# Side-chain swaps in a nanobody against A-type ATP synthase subunit E

The target, from subunit E of the Pyrobaculum islandicum A-type ATP synthase: MSLFEDLINSKIRELEELKSNLLIDIETRIRKEATAVLNKYSTQITNIESEVALERERILYSAIIEARRKIVETYEQILNDFIETIYNEVDKLRGSERYVKFLRFLIESAINYTQTKDVIIYASPKDRGVVETLAKNLGITGFVIEKDIKGGVIVMTRDGSITVDYSLETLLSNKLEELKHLIYLETHER

The starting nanobody: QVQLVESGGGVVQPGRSLRLSCAASGFTGSDYSMGWYRQAPGKQRELVASIEDRGVGTNYADSVKGRFTISRDNSKNTMYLQMNSLKPEDTAVYYCAKFEKGRGITLTYWGQGTQVTVSS

Backbone model:
């Protein structure tokens, strides 16, 4: 009687332990699979968020670069139109007393740098006659040569050791560099 | 007074290198730009490279970018031009120049020149 019941109770306990172990194994496997699925989707969401953030930054950066390029192109056009306007105004003023005084001032200033009147003066063909007259009146002992310049003068010592470039191209180029610098500062705040 | 003396020119084969030097004297300080110009026979003198005071700002002609390097040593009042990968088109007299820029002026002092010949 008791030995038989003890055997039955022992078998029941074995079955209950097996059931408990199987339920633990099933719960562990489900938890592991659920965690893996959640991690997979979490990783996918993180990757998509990163891709969207990168694309947003690429779009913004490209727009900034294009806007800057267009601003630079516009300023270059304005500066070129300004230069053309100046050349046209010089042509209108050519032969005026003011232009003659300007050329005289340029020659006088150049001689202060060379410290000799034995110089070669380069001038536009349009200005040659005026420059020759000014050179004679200023006591220049060298000579005048025609050069393809828009206006002004280039003065060189006879030995070639010193050049003073007062051509209109150089005057405007120096001023243009100052204007480009100012435009850069206003565009890129410091 | 102001003197600029070039050295280091010569005859070399294409693809070789030369280093030019320009020793400057007759003035004080380093508040000026310097440069190298070259003049081929029958052509106008052209800028090759320039360097601002203290060696910060450099400029190169498009034809020499990546091949030539300008530098200066203000303690020796000397400017250098390292010319690599020389081509026959680089054949010219090379002049050292000292620049003073102001409002509406470019004042240039010139050296006597040094010959560079690149031939096979």
């Amino acid at each position: 009687m008791s030995l038989f019941e003890d055997l039955i109770n022992s078998k029941i306990r074995e079955l209950e332990e097996l059931k408990s172990n199987l339920l633990i194994d099933i719960e562990t496997r489900i938890r592991k699979e659920a965690t893996a699925v959640l991690n997979k989707y979490s990783t996918q969401i993180t990757n998509i968020e990163s891709e969207v953030a990168l694309e947003r930054e690429r779009i913004l950066y490209s727009a900034i670069i294009e806007a800057r390029r267009k601003i630079v192109e516009t300023y270059e056009q304005i500066l070129n139109d300004f230069i053309e306007t100046i050349y046209n105004e010089v042509d209108k003023l050519r032969g005026s007393e003011r232009y003659v005084k300007f050329l005289r001032f340029l020659i006088e200033s150049a001689i202060n740098y060379t410290q000799t009147k034995d110089v070669i003066i380069y001038a536009s063909p349009k200005d040659r006659g005026v420059v020759e007259t000014l050179a004679k009146n200023l006591g220049i002992t060298g000579f005048v040569i025609e050069k393809d310049i828009k206006g002004g003068v280039i003065v060189m010592t006879r030995d070639g050791s010193i050049t003073v470039d007062y051509s209109l191209e150089t005057l405007l180029s120096n001023k243009l560099e100052e204007l480009k610098h100012l435009i850069y500062l206003e565009t890129h705040e410091r | 007074q102001v003197q600029l003396v070039e050295s280091g020119g010569g005859v070399v084969q294409p693809g070789r290198s030369l280093r030019l030097s320009c020793a400057a004297s007759g003035f004080t300080g380093s508040d000026y730009s310097m440069g190298w110009y070259r003049q081929a026979p029958g052509k106008q003198r052209e800028l090759v490279a320039s360097i601002e005071d203290r060696g910060v700002g450099t400029n190169y002609a498009d034809s020499v970018k990546g091949r030539f390097t300008i530098s200066r040593d203000n303690s020796k009042n000397t400017m250098y031009l390292q010319m690599n990968s020389l081509k026959p088109e680089d054949t010219a007299v090379y002049y050292c120049a000292k620049f003073e820029k102001g409002r509406g002026i470019t004042l240039t002092y010139w050296g006597q020149g040094t010959q560079v010949t690149v031939s096979s």

Residues are numbered sequentially along each chain, not by an antibody scheme. All structures and binding effects here were model predictions, and experiments might show otherwise.

The site centred on a target strand, Ile162 to Asp165, flanked by loop residues Ser161 and Tyr166, with helices supplying Tyr113, Thr170, Leu171 and Asn174. The binder's CDR3 loop ran alongside this strand. Its Thr106 and Thr108, with framework Trp110, made backbone-to-backbone hydrogen bonds to target Asp165, Thr163 and Ser161, respectively. Binder Ile105, Leu107 and Tyr109 added side-chain packing. Every swap below was in the binder.

Mutant 1. G104Y replaced a glycine that grazed target Asp165, Tyr166, Leu171 and Asn174, and L107I replaced a leucine resting on target Tyr113. Once both were introduced, the predicted interaction stayed about as strong, and neither was kept. Tyr104 paired with the backbone of target Asp165 and lay against Tyr166, Thr170, Leu171 and Asn174, while Ile107 met target Ile162. The binder shifted, its Arg103 gaining a salt bridge to target Glu178 as Ile105 and Thr106 lost their hydrogen bonds. Gains and losses may have cancelled.

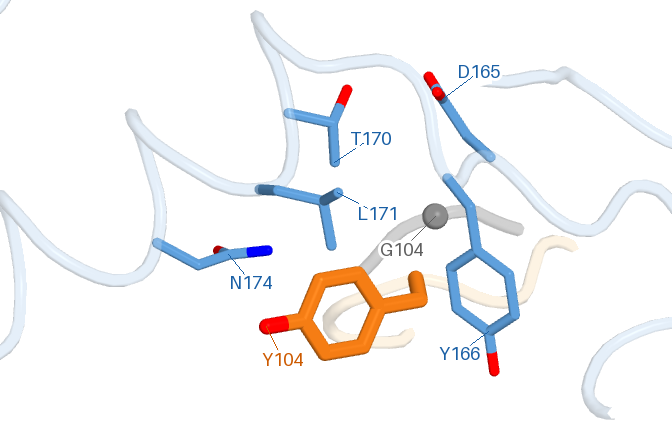
G104Y near target Asp165, Tyr166 and Leu171, with the old binder laid onto the new pose, the old residue gray, the new orange and the target's residues blue. Dashes in these pictures mark polar contacts in a single prediction; some don't hold up in repeat predictions, and the text doesn't count them.

Mutant 2. G104F and L107I changed the same lightly touching glycine and the same leucine on target Tyr113. This mutant was expected to roughly equal the starting design, which stayed in place. Phe104 made the contacts Tyr104 had made, while Ile107 only brushed target Tyr113 and Ser161. The binder again shifted and lost the same hydrogen bonds, suggesting a similar trade with or without the hydroxyl.

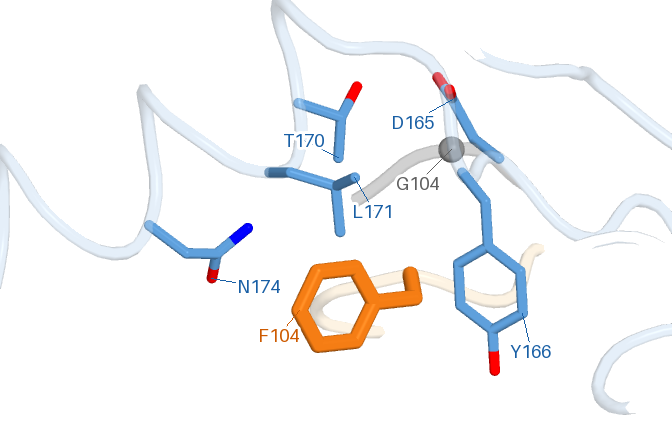
G104F near target Asp165, Tyr166 and Leu171, with the old binder overlaid on the new pose.

Mutant 3. I105Y replaced an isoleucine nestled against target Tyr113, Val164 and Tyr166, and L107V shortened the leucine on Tyr113. The predicted effect on affinity was strongly detrimental, and both were dropped. The binder could not be placed reliably. Tyrosine may have been too bulky, or valine too short.

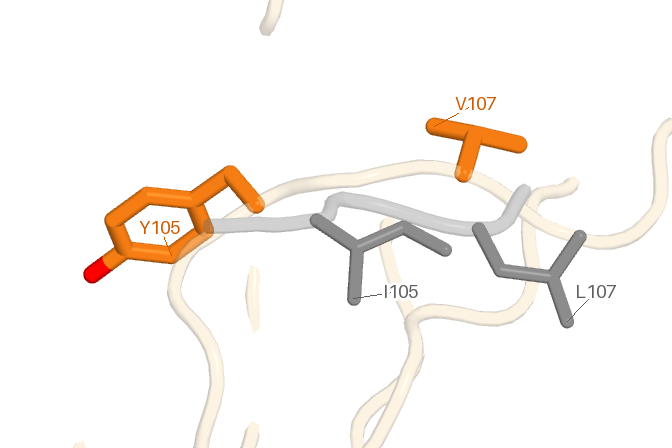
I105Y and L107V, with the old binder overlaid on the new pose and no target residue near enough to draw.

Mutant 4. G102P and G104F replaced glycines that skimmed target Asn174, I105P replaced the isoleucine on Tyr113, Val164 and Tyr166, and T108I replaced the threonine paired with Thr163. Together they were about neutral for predicted binding and were not kept. Pro105 preserved the isoleucine's packing, Ile108 retained the backbone bond, and Phe104 reached target Leu171. Binder Arg103 gained a salt bridge to target Glu178, perhaps offset by the lost hydrogen bond between position 105 and target Asn174.

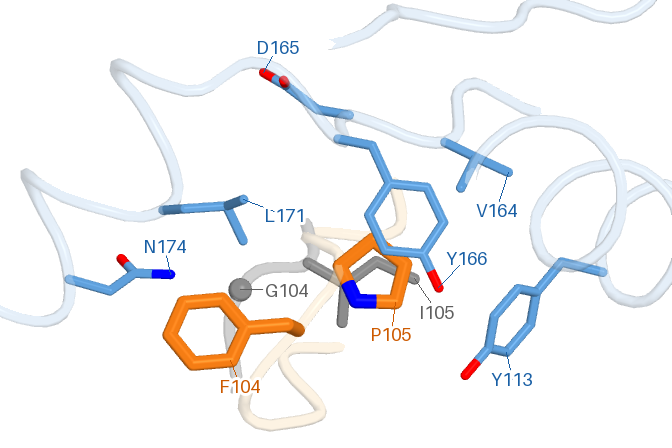
I105P and G104F near target Tyr113, Val164, Tyr166 and Leu171.

Mutant 5. K101F, G102S and G104Y replaced residues in glancing contact with target Asn174, while T108L changed the backbone partner of target Thr163. With these introduced, the modelled interaction weakened greatly, and the starting design remained. No dependable pose emerged, so contacts could not explain the loss.

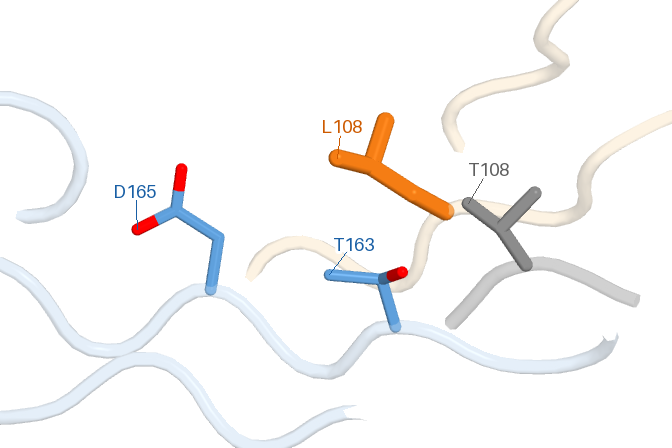
T108L near target Thr163 and Asp165.

Mutant 6. I105N and L107S put polar side chains in place of the two hydrophobic ones on target Tyr113. The mutant was expected to fall far short of the best design so far and was discarded. Its placement was uncertain, but asparagine and serine would plausibly cover this aromatic, greasy patch poorly.

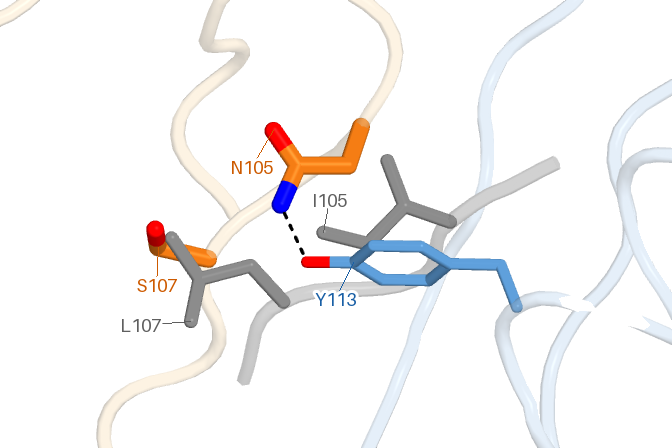
I105N and L107S near target Tyr113, with the old binder overlaid on the new pose.

Mutant 7. I105P replaced the isoleucine against target Tyr113, Val164 and Tyr166, and T106L replaced the threonine paired with Asp165. The computed effect on affinity was beneficial, making this the best design so far. Pro105 kept the packing, though not the bond to target Asn174, and binder Leu106 kept the backbone pairing. No new contact explained the gain. Proline restricts backbone motion and may have steadied the loop, but it had also appeared in the neutral mutant 4, so it could not be credited alone.

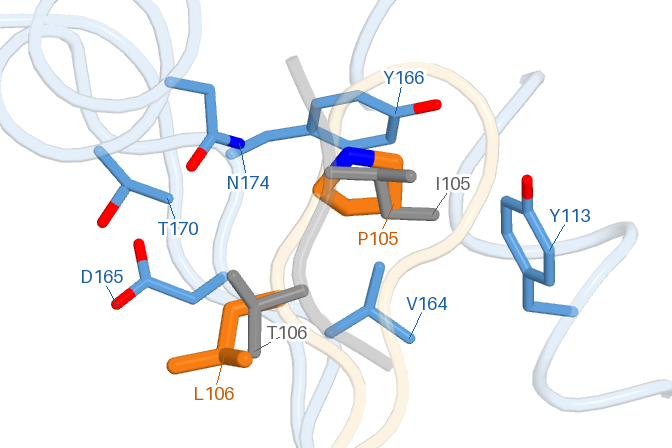
I105P and T106L near target Tyr113, Val164, Asp165 and Tyr166.

Mutant 8. K101F replaced a lysine that grazed target Asn174, and G104Y replaced the glycine now skirting Tyr166, Thr170, Leu171 and Asn174. Introduced into mutant 7, the pair improved predicted binding and was carried forward. Phe101 made no lasting contact. Tyr104 lay against target Tyr166, Thr170 and Leu171 and hydrogen-bonded to the Tyr166 backbone. Binder Arg103 gained a backbone bond to target Asn174, and Trp110 reached target Ile162. Unlike in mutant 1, the ring arrived without disrupting the strand pairing, possibly because its neighbours differed.

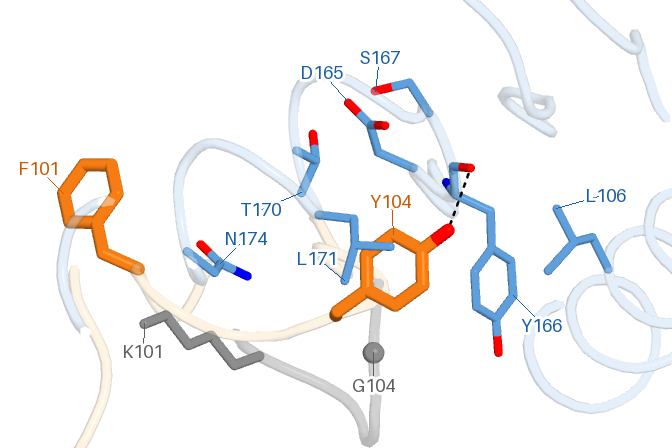
G104Y and K101F, shown with target Tyr166, Thr170, Leu171 and Asn174.

Mutant 9. R103G and T108I changed residues whose backbones bonded to target Asn174 and Thr163, respectively. After both swaps, the modelled interaction was essentially unaltered, so mutant 8 stayed. Both bonds survived, and Ile108 also leaned on target Thr163. These positions probably tolerated the swaps because their bonds used main-chain atoms.

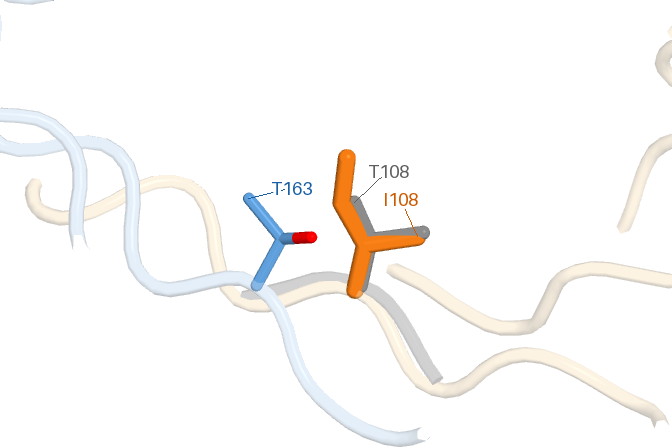
T108I beside target Thr163.

Mutant 10. S33D in CDR1, G55N in CDR2 and F99L in CDR3 changed residues with no persistent target contact, and T108I again changed the partner of target Thr163. This mutant was expected to surpass the best design so far, and all four swaps were kept. The first three positions still made no stable contact, and Ile108 retained the backbone bond. The contacts did not explain the improvement.

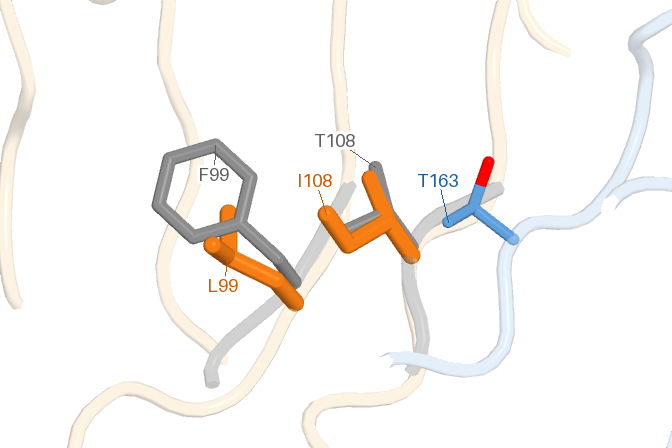
T108I and F99L, shown with target Thr163.

Mutant 11. R103Q and L106Y changed the backbone partners of target Asn174 and Asp165. Y104A removed the ring on target Tyr166, Thr170 and Leu171, and P105M replaced the proline on Tyr113, Val164 and Tyr166. The predicted effect on affinity was severely detrimental, and mutant 10 stayed. No trustworthy pose was found. Losing both the ring and the proline's rigidity was a plausible cause, though no swap was isolated.

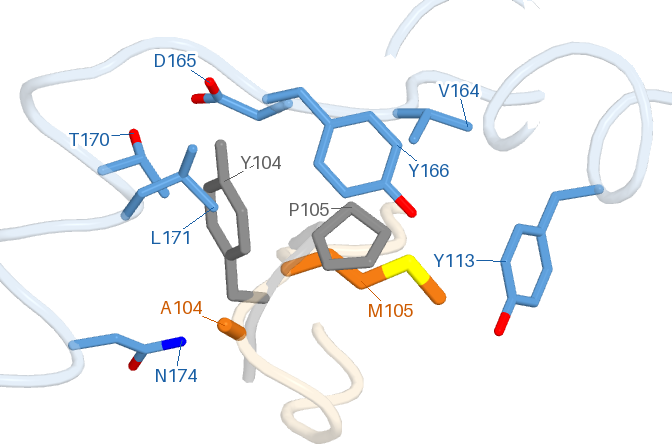
Y104A and P105M near target Tyr113, Val164, Tyr166 and Leu171.

Mutant 12. D33S reverted a residue lacking stable target contact, and Y104F removed the hydroxyl from the tyrosine bonded to target Tyr166. The pair was a large setback for predicted binding and was dropped. Phe104 still touched target Tyr166 and Leu171 but lost the hydrogen bond and the Thr170 packing. Binder Gly102 also lost a backbone bond it had acquired to target Asn174. The hydroxyl probably helped anchor the loop, although Asp33 may have mattered too.

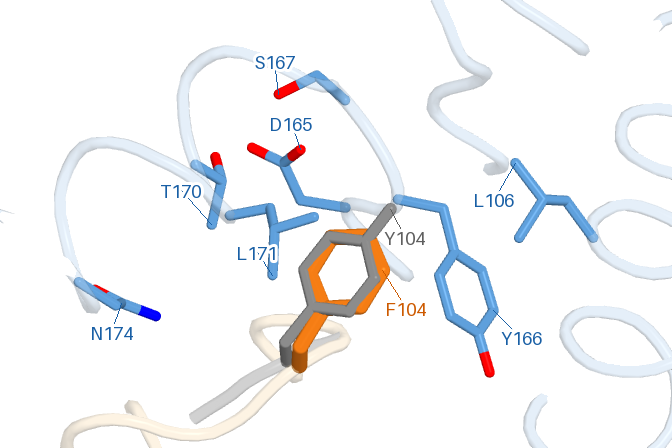
Y104F near target Tyr166, Thr170, Leu171 and Asn174.

Mutant 13. V56G changed a CDR2 residue with no lasting target contact, and P105A replaced the proline against target Tyr113, Val164 and Tyr166. Once they were introduced, the computed interaction weakened sharply, and neither was kept. Of those three partners, Ala105 retained only Tyr166, and binder Gly102, Arg103 and Tyr104 lost their hydrogen bonds to the target. This suggested that proline both filled the patch and positioned its neighbours, though V56G could have contributed.

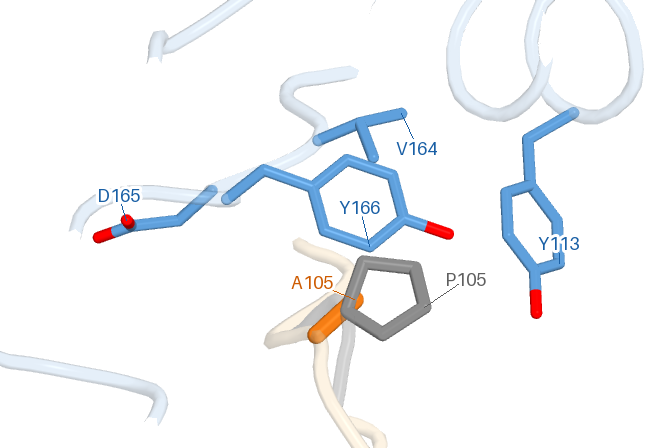
P105A near target Tyr113, Val164, Asp165 and Tyr166.

Mutant 14. G102Y and L106H changed residues whose backbones bonded to target Asn174 and Asp165, respectively. The mutant was expected to bind less well than the best design so far and was set aside. His106 kept its pairing and reached target Thr170, but Tyr102 and Arg103 both lost their bonds to target Asn174. The loop may have needed glycine's small size or flexibility there.

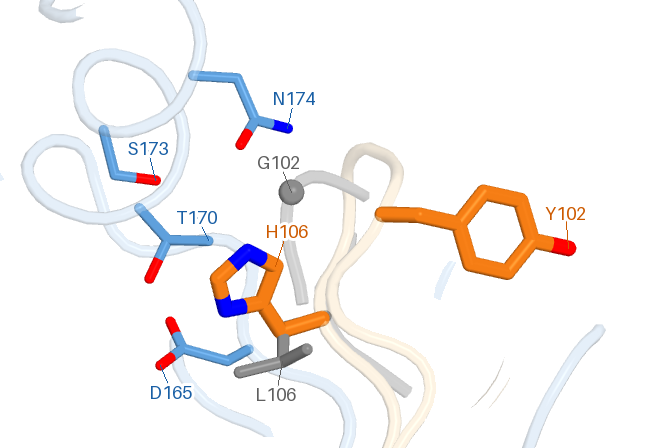
L106H and G102Y near target Asp165, Thr170 and Asn174.

The best design overall was mutant 10, carrying S33D, G55N, F99L, K101F, G104Y, I105P, T106L and T108I. It was predicted to bind far better than the start, with a confidently modelled interface.

Its sequence: QVQLVESGGGVVQPGRSLRLSCAASGFTGSDYDMGWYRQAPGKQRELVASIEDRNVGTNYADSVKGRFTISRDNSKNTMYLQMNSLKPEDTAVYYCAKLEFGRYPLLIYWGQGTQVTVSS

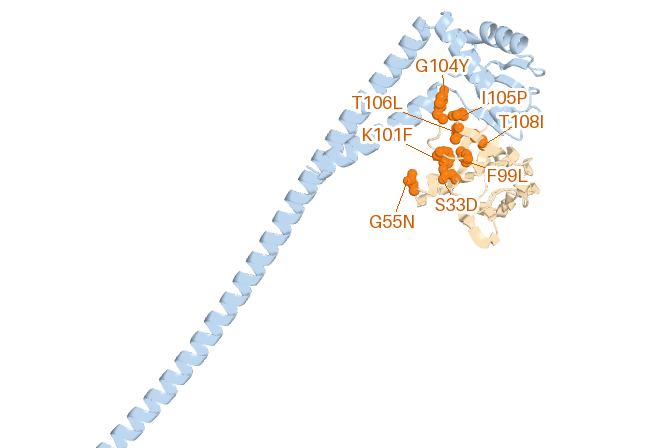
The final complex, with the target pale blue, the binder pale orange and side chains that differ from the start as orange spheres.

The predictions favored a binder whose backbone at 106, 108 and 110 paired with target Asp165, Thr163 and Ser161. Around that pairing, they favored tyrosine at 104, offering a ring to target Tyr166, Thr170 and Leu171 along with a hydrogen bond, and compact, nonpolar proline at 105 against target Tyr113, Val164 and Tyr166. Binder Leu107 covered target Tyr113, aromatic Tyr109 and Trp110 covered target Ile162, and the backbones of Gly102 and Arg103 held target Asn174. Position 103 tolerated glycine, and 108 took threonine or isoleucine.

Because swaps always came in groups, the cautions were inferences. The predictions argued against polar, bulky or very small residues at 105, shorter or polar ones at 107, bulk at 102, removing the ring or hydroxyl of Tyr104, and gaining packing at the expense of existing backbone bonds.